# Substitutions in a minibinder against a bacterial tetratricopeptide repeat-containing protein

The target is a tetratricopeptide repeat-containing protein from bacteria.

Target sequence: MNKLPNKIYKKITDLCMLGDRLAEKKKYSEAINVYFEALDLLPKPETNWDAATWILTAIGDTDFLMGNYEAGRDNLIAVMHCPNAIGNPFIHLRLGQCQYELEEYDRAADELARAFIIEGEELFAQEDEKYLNFIKSKLEEPEGGW

Starting binder: GDAKIYDFFEKMILVLNQKFDDLNEDELNELIDELEEELDEILEDAVKKGEITEEARKKYKERFEKMRKKYIEMHRSK

Co-folded model of the target and the binder:
């Protein structure tokens, strides 16, 4: 287990909670600034830490929600180098959504398929239907699909 | 909705990994139980708002139980 010094851990969690509250109020730019402040507290290399996974996922999610798809894609690619990120269906969903909006359709299909295979339709239930429709058009359905 | 649920699981990993070496098994179980109460509130709210189905709630609870087992087994292996 990679353990942060307790003082840094507390500062990071406080900043992330503040960022979450700002994002809930749709103050996305302020939330991102606070999340990056938290990220900057991590000892290098930042990719060693579970906190980096949490922080970068929050940044990428916020980027997506505010329509900053290039930034969201780049931050969500960065999170894939952090612990426990690969195989997290939400990270794959948000990365694939950013790629879709950037018209990077081959990469979007790859990420959205991973998200769909891991979690199924429920993951897409609160999302614009275009993402689910897109990935269903790319996947074969042996029963009931054709 | 689902964003808040997945945010919970990432925070759970961070909290458990940070405190893992400082807790005995009973304390670890107490922390996991507190996390479960938090998840239950998030899931109940999401079901009430129609953001997830009861079937999805069961899937998230199963994921939580898999994580509980993983952390208890890892702790016992120390």
């Amino acid at each position: 287990m990679n353990k942060l010094p307790n003082k840094i851990y507390k500062k990071i969690t406080d900043l992330c909670m503040l960022g979450d509250r700002l994002a809930e109020k749709k103050k996305y730019s302020e939330a991102i600034n606070v999340y990056f402040e938290a990220l900057d507290l991590l000892p290098k290399p930042e990719t060693n830490w579970d906190a980096a996974t949490w922080i970068l996922t929050a940044i990428g999610d916020t980027d997506f929600l505010m329509g900053n798809y290039e930034a969201g894609r780049d931050n969500l690619i960065a999170v894939m180098h952090c612990p426990n990120a690969i195989g997290n269906p939400f990270i794959h969903l948000r990365l694939g959504q950013c790629q879709y909006e950037l018209e990077e359709y081959d990469r979007a299909a790859d990420e959205l398929a991973r998200a769909f295979i891991i979690e199924g339709e429920e993951l897409f239930a609160q999302e614009d239907e275009k993402y689910l429709n897109f990935i269903k058009s790319k996947l074969e359905e042996p029963e009931g699909g054709w | 909705g689902d964003a808040k649920i997945y945010d919970f699981f990432e925070k759970m990993i961070l909290v458990l990994n940070q405190k893992f070496d400082d807790l005995n098994e009973d304390e670890l179980n107490e922390l996991i139980d507190e996390l479960e109460e938090e998840l239950d509130e998030i899931l109940e709210d999401a079901v009430k708002k129609g953001e997830i189905t009861e079937e999805a709630r069961k899937k998230y609870k199963e994921r939580f139980e898999k994580m509980r087992k993983k952390y208890i087994e890892m702790h016992r292996s120390k």

All structures and outcomes here are computed rather than measured, with each effect judged by comparing how predicted interfaces score.

## Around the target's Phe90 and Trp54

Problem: The starting design is the current lead. In its first helix, Tyr6 rests against target Pro89, Phe90 and Leu123 and hydrogen-bonds to Glu119. What does p.Tyr6Phe do?

Solution: The variant is predicted to bind far more weakly and cannot be placed reliably on the target. Phenylalanine lacks only the hydroxyl, so the bond to Glu119 probably matters.

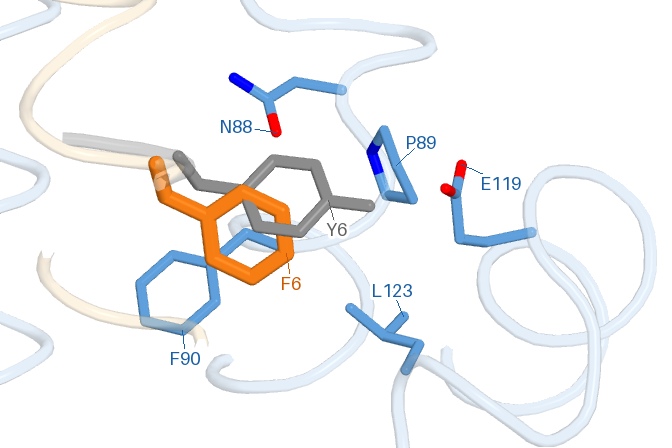
Overlay of p.Tyr6Phe on the lead's pose, with the old side chain gray, the new one orange and target residues, including Phe90 and Glu119, blue. Only one of the repeated predictions is pictured each time, with dashes for its possible hydrogen bonds; only those that persist from model to model count as bonds in the text.

Problem: Can p.Tyr6Leu replace the ring against target Pro89, Phe90 and Leu123?

Solution: Predicted binding is far worse, and the pose is uncertain. Leucine also lacks the hydroxyl, suggesting that nonpolar contact alone is insufficient here.

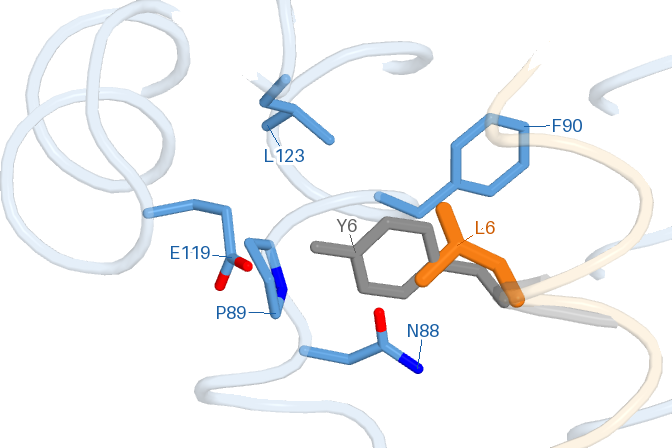
Overlay of p.Tyr6Leu on the lead's pose near target Pro89, Phe90 and Leu123.

Problem: Further along the helix, binder Lys11 lies against target Trp54. How does p.Lys11Val fare?

Solution: It is predicted to destabilize the complex greatly, leaving no dependable pose. Valine may be too short to cover the indole ring, and its branching suits helices poorly.

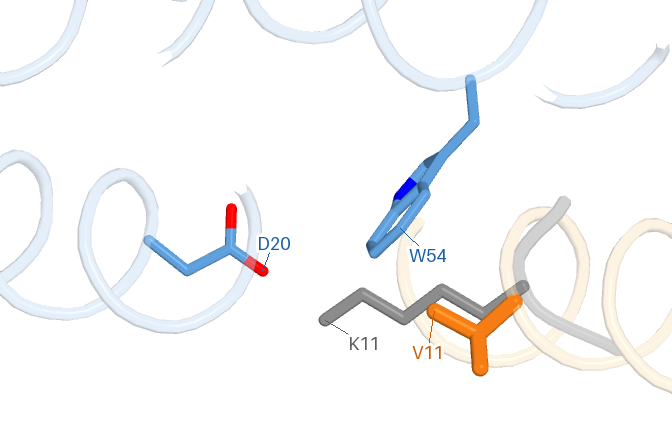
Overlay of p.Lys11Val on the lead's pose beside target Asp20 and Trp54.

## Contacts toward either end of the first helix

Problem: Binder Asn17 touches target Met1 and Asp50, hydrogen-bonding to the latter. What follows from the positive charge of p.Asn17Arg?

Solution: The substitution is predicted to be neutral and is not kept. The binder sits differently, with Arg17 forming a salt bridge to target Asp14 and touching target Met17. This shift prevents a clean comparison of the two side chains at one site.

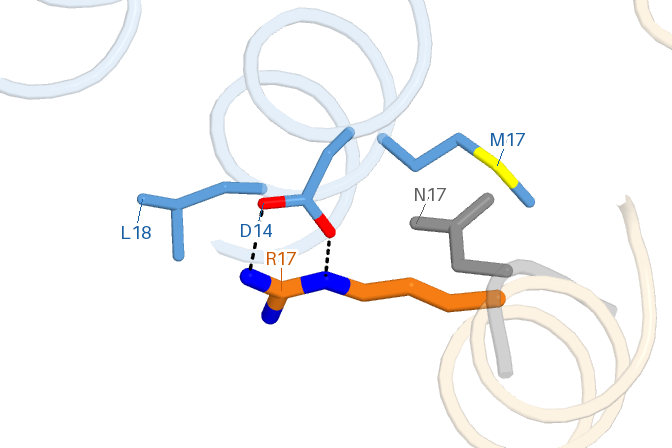
View of p.Asn17Arg near target Asp14 and Met17, with the old binder laid onto the new pose.

Problem: Binder Asp22 forms a salt bridge with target Lys3. What happens with the similarly shaped p.Asp22Asn?

Solution: The variant is far inferior by the score, and its placement is unresolved. Losing the negative charge opposite Lys3 is a plausible cause.

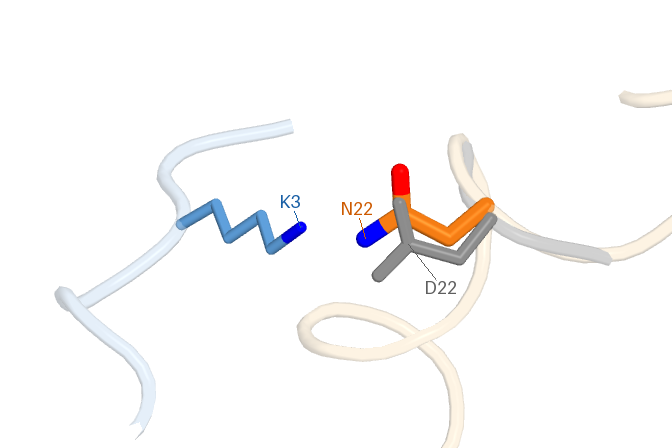
Overlay of p.Asp22Asn on the lead's pose beside target Lys3.

Problem: At the helix's other end, binder Ala3 touches target Phe90. What is the effect of p.Ala3Gly?

Solution: Much weaker binding is predicted, with no trustworthy pose. Glycine removes the methyl group that meets the ring and may also loosen the helix.

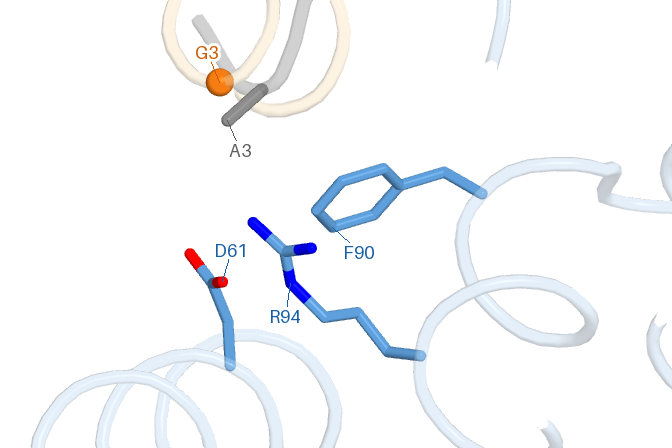
Overlay of p.Ala3Gly on the lead's pose near target Asp61, Phe90 and Arg94.

Problem: Binder Gln18 nestles against target Lys3, Leu4 and Tyr9 and hydrogen-bonds to the Leu4 backbone. How does p.Gln18Leu compare?

Solution: It is predicted to be strongly deleterious, and its contacts cannot be assigned. Leucine's side chain cannot hydrogen-bond, which probably leaves the target backbone without a partner.

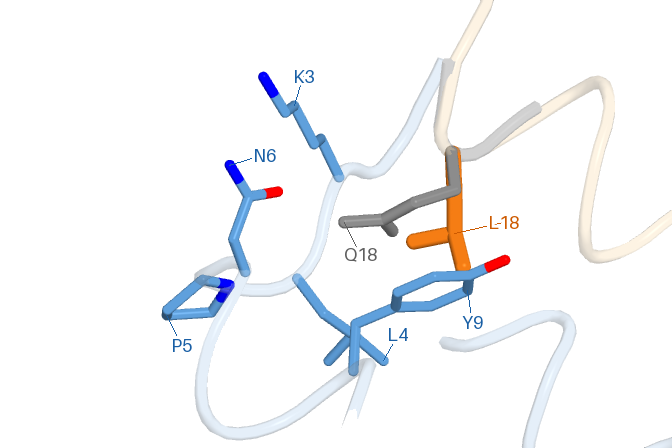
Overlay of p.Gln18Leu on the lead's pose near target Lys3, Leu4 and Tyr9.

Problem: The substitution p.Asp22Glu lengthens the binder acid that pairs with target Lys3. Does length matter?

Solution: This variant is predicted to bind far worse and has no clear pose. Together with the asparagine result, this suggests that both aspartate's charge and its short reach count.

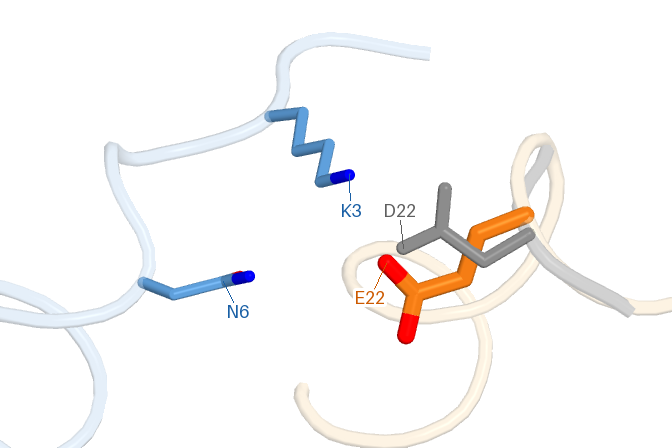
Overlay of p.Asp22Glu on the lead's pose beside target Lys3 and Asn6.

Problem: What if p.Ala3Ser adds a hydroxyl to the binder methyl that touches target Phe90?

Solution: A large destabilization is predicted, and the geometry is uncertain. As with glycine, the likely cost is a nonpolar contact with the ring.

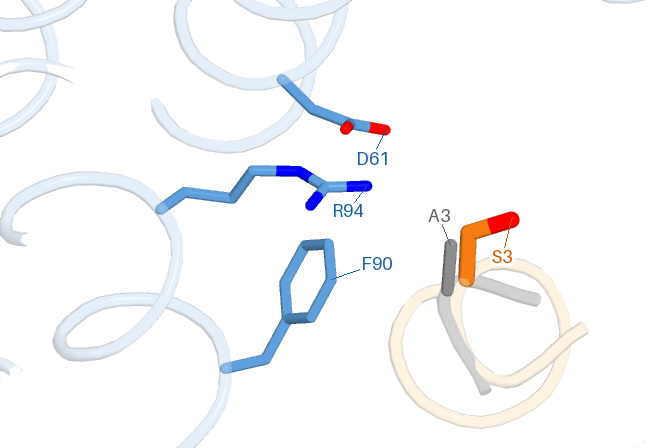
Overlay of p.Ala3Ser on the lead's pose near target Asp61 and Phe90.

Problem: Binder Gln18 reaches the backbone of target Leu4 with its amide. What comes of p.Gln18Asn, which carries that group on a shorter stem?

Solution: The variant is predicted to bind much more weakly. With one methylene fewer, the amide probably falls short of its partner.

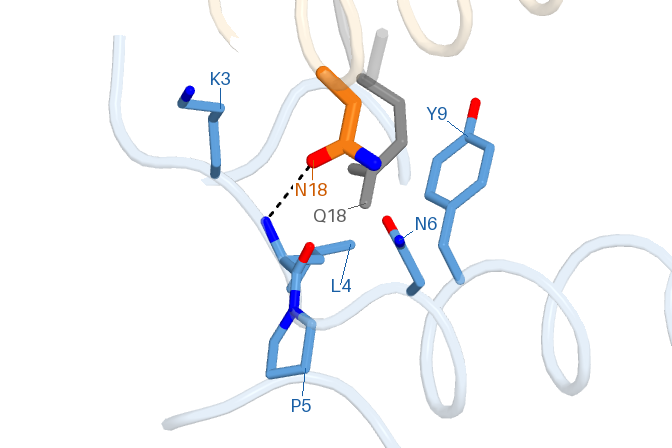
Close-up of p.Gln18Asn with target Lys3, Leu4, Asn6 and Tyr9.

Problem: Binder Val15 only grazes target Tyr9. What does the larger side chain of p.Val15Leu bring?

Solution: By the score it is far inferior, and no reliable pose emerges. Crowding is possible, but valine's faint contact does not explain so large an effect.

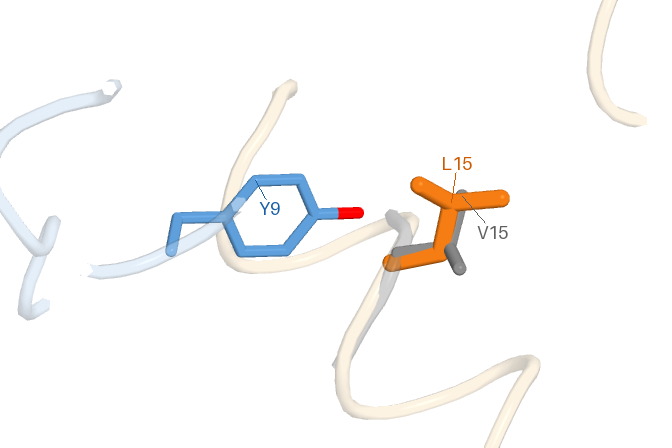
Overlay of p.Val15Leu on the lead's pose beside target Tyr9.

Problem: How does p.Ala3Ile, which enlarges the binder side chain against target Phe90, affect the complex?

Solution: Predicted binding is about the same, so the current lead keeps Ala3. Isoleucine retains Phe90 and also touches target Asp61. This position appears to need nonpolar character more than a particular size.

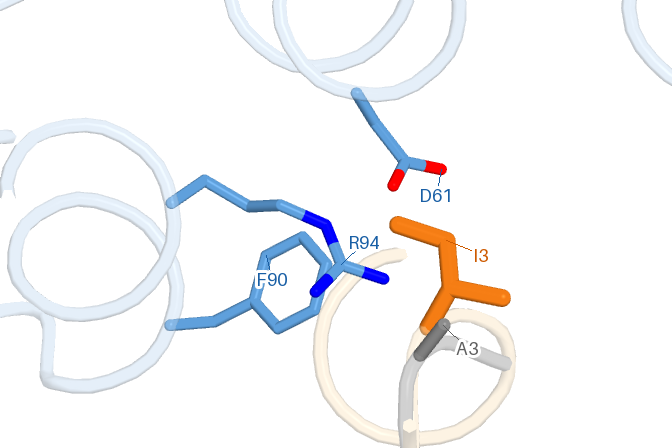
Close-up of p.Ala3Ile with target Asp61, Phe90 and Arg94.

Problem: Methionine resembles glutamine in length and flexibility. Can p.Gln18Met fill the binder's place against target Lys3, Leu4 and Tyr9?

Solution: It is predicted to bind far worse, with its placement in doubt. Reach without an amide to bond to the backbone seems insufficient.

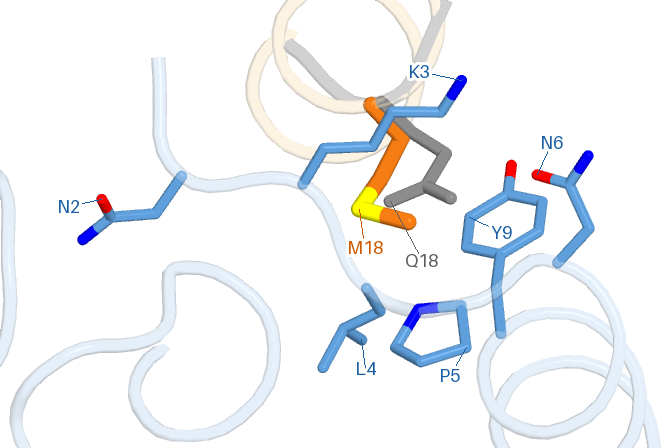
Overlay of p.Gln18Met on the lead's pose near target Lys3, Leu4 and Tyr9.

## Facing the target's Asn88, Asn84 and Tyr9

Problem: Midway along the first helix, binder Glu10 lies against target Trp54 and hydrogen-bonds to Asn88. What results when p.Glu10Gln removes its charge?

Solution: The change is predicted to be highly deleterious, and the pose is unresolved. Glutamine can still hydrogen-bond, so the original contacts offer no clear explanation.

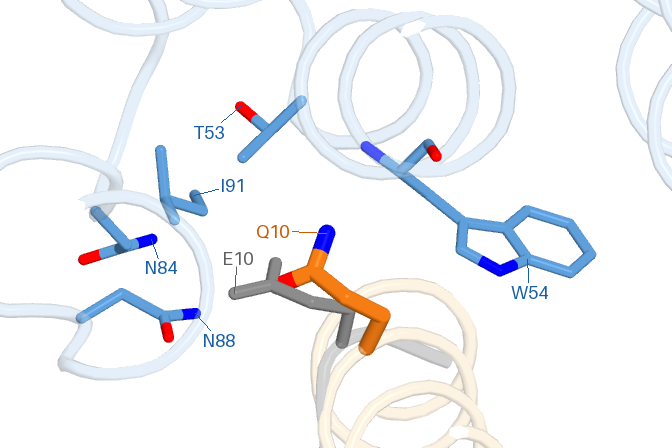
Overlay of p.Glu10Gln on the lead's pose near target Trp54 and Asn88.

Problem: Binder Ile13 leans on target Asn84. What does trimming it with p.Ile13Val do?

Solution: The predicted effect is neutral, and Ile13 stays. Valine only brushes target Asp50 and Asn84, suggesting that the extra carbon contributes little.

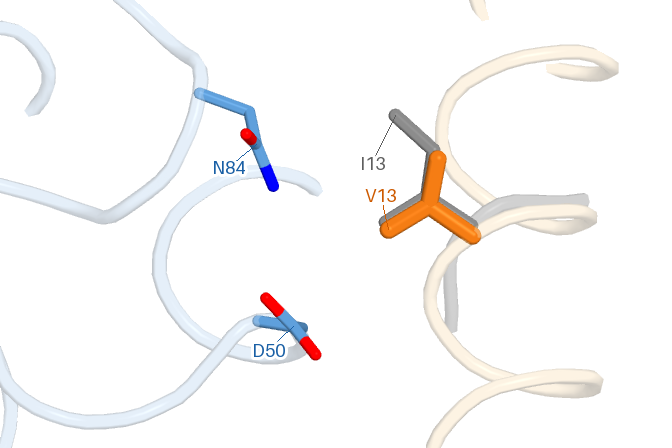
Close-up of p.Ile13Val with target Asp50 and Asn84.

Problem: Binder Gln18 both touches target Tyr9 and bonds to the Leu4 backbone. How do the ring and hydroxyl of p.Gln18Tyr serve there?

Solution: Far weaker binding is predicted. The rigid ring probably cannot put a polar group where glutamine does. Leucine, asparagine, methionine and tyrosine together point to a need for an amide at the right distance.

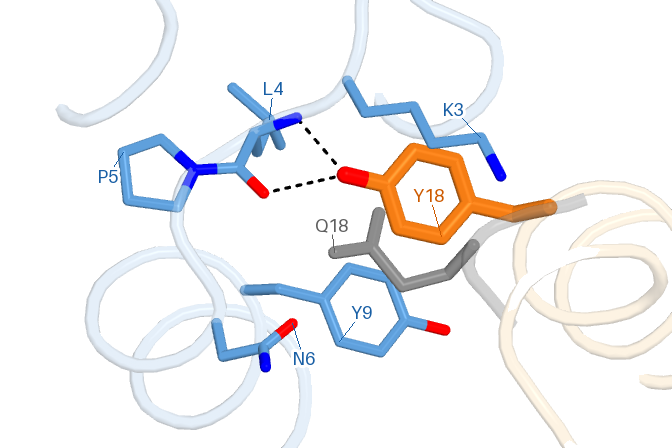
Close-up of p.Gln18Tyr with target Lys3, Leu4 and Tyr9.

Problem: The current lead is still the starting design, with Glu10 touching target Trp54 and bonding to Asn88. What happens with the nonpolar p.Glu10Leu?

Solution: This variant is predicted to bind far more tightly and becomes the current lead. Leu10 gives up the hydrogen bond but fits against target Thr53, Trp54 and Thr57. The indole and threonine methyl groups likely favor a hydrophobic partner. Since glutamine scores poorly, charge removal alone does not account for the gain.

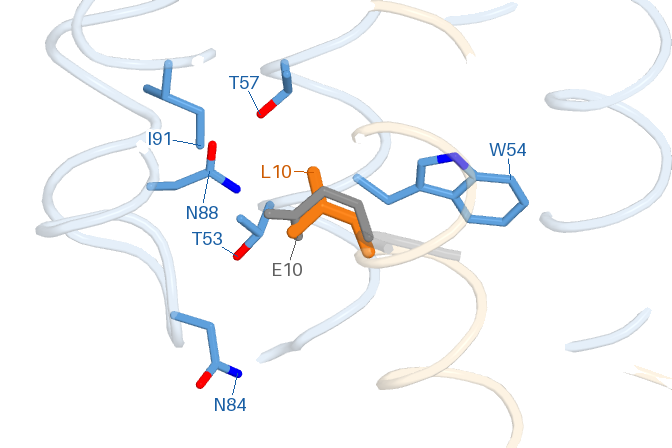
Close-up of p.Glu10Leu with target Thr53, Trp54, Thr57 and Asn88.

## Beside the target's Asp20

Problem: In the current lead, which carries Leu10, first-helix Asp7 hydrogen-bonds to target Trp54 and sits near the like charge of target Asp20. How does p.Asp7Glu fare?

Solution: It is predicted to bind worse and is set aside. Glu7 loses the hydrogen bond and lies near both target Asp20 and Asp61, probably adding repulsion. A new contact between binder Lys19 and target Tyr9 apparently does not compensate.

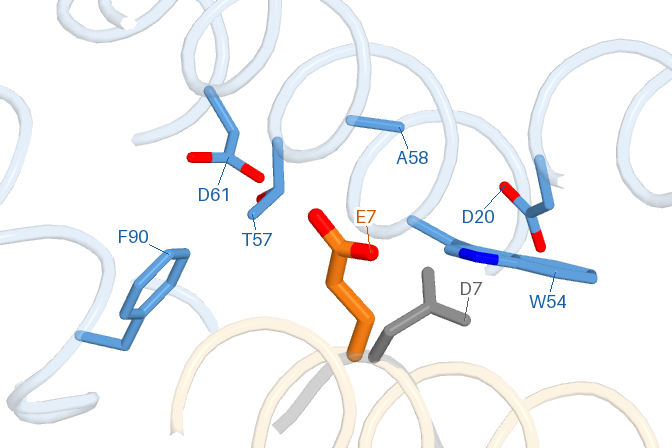
Close-up of p.Asp7Glu with target Asp20, Trp54 and Asp61.

Problem: What does p.Asp7Ser do at the same binder position, where aspartate bonds to target Trp54 beside Asp20?

Solution: It is predicted to stabilize the complex and joins Leu10 in the current lead. Ser7 keeps the bond to Trp54, and binder Ile13 gains contact with target Asp50. The likely benefit is a hydrogen bond without a negative charge beside the target's acids.

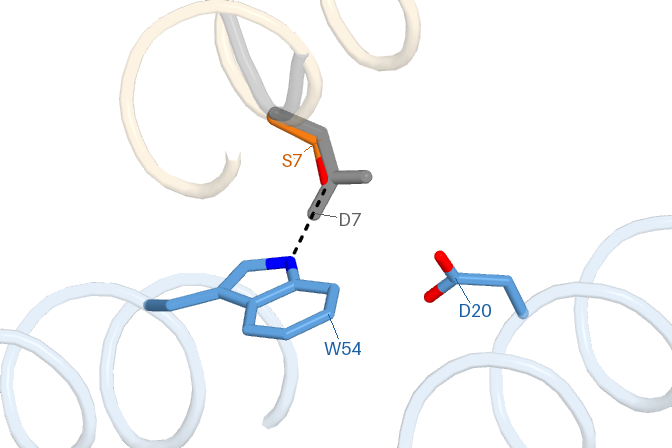
Close-up of p.Asp7Ser with target Asp20 and Trp54.

## The whole interface

The best design overall carries p.Asp7Ser and p.Glu10Leu and is predicted to bind far better than the start, with a confidently modelled interface.

Final binder: GDAKIYSFFLKMILVLNQKFDDLNEDELNELIDELEEELDEILEDAVKKGEITEEARKKYKERFEKMRKKYIEMHRSK

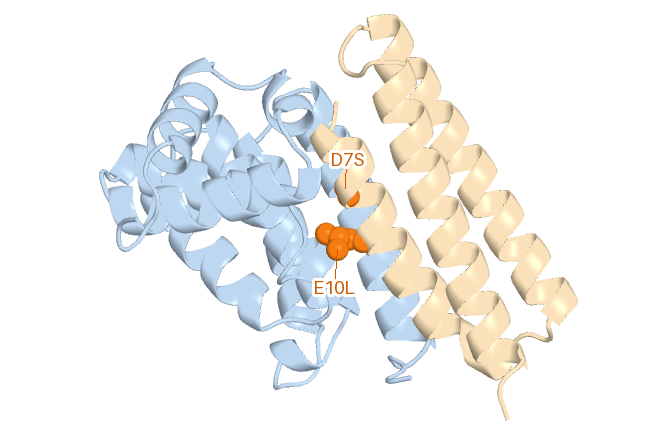
The final complex, with the target pale blue, the binder pale orange and the side chains from p.Asp7Ser and p.Glu10Leu as orange spheres.

The predictions favor a binder helix that covers target Trp54 with nonpolar surface, supplied by Leu10, Leu14 and the long stem of Lys11. Beside these, position 7 does best with a small, uncharged hydrogen-bonding residue. Three polar binder residues appear to need a precise fit: Tyr6 with target Glu119, Gln18 with the target's Leu4 backbone, and Asp22 with target Lys3. Binder position 3 favors a nonpolar side chain against target Phe90, while position 13 accepts isoleucine or valine. In the binder's third helix, Lys59 and Arg63 form modelled salt bridges with target Glu119, although no variant tests them or Leu14.

On the binder, the predictions argue against acids at position 7, glutamate or glutamine at 10, glycine or serine at 3, valine at 11 and leucine at 15. They also disfavor even conservative replacements of Tyr6, Gln18 and Asp22, as judged in the starting design, where a missing polar group or a one-carbon change in reach can carry a large predicted cost.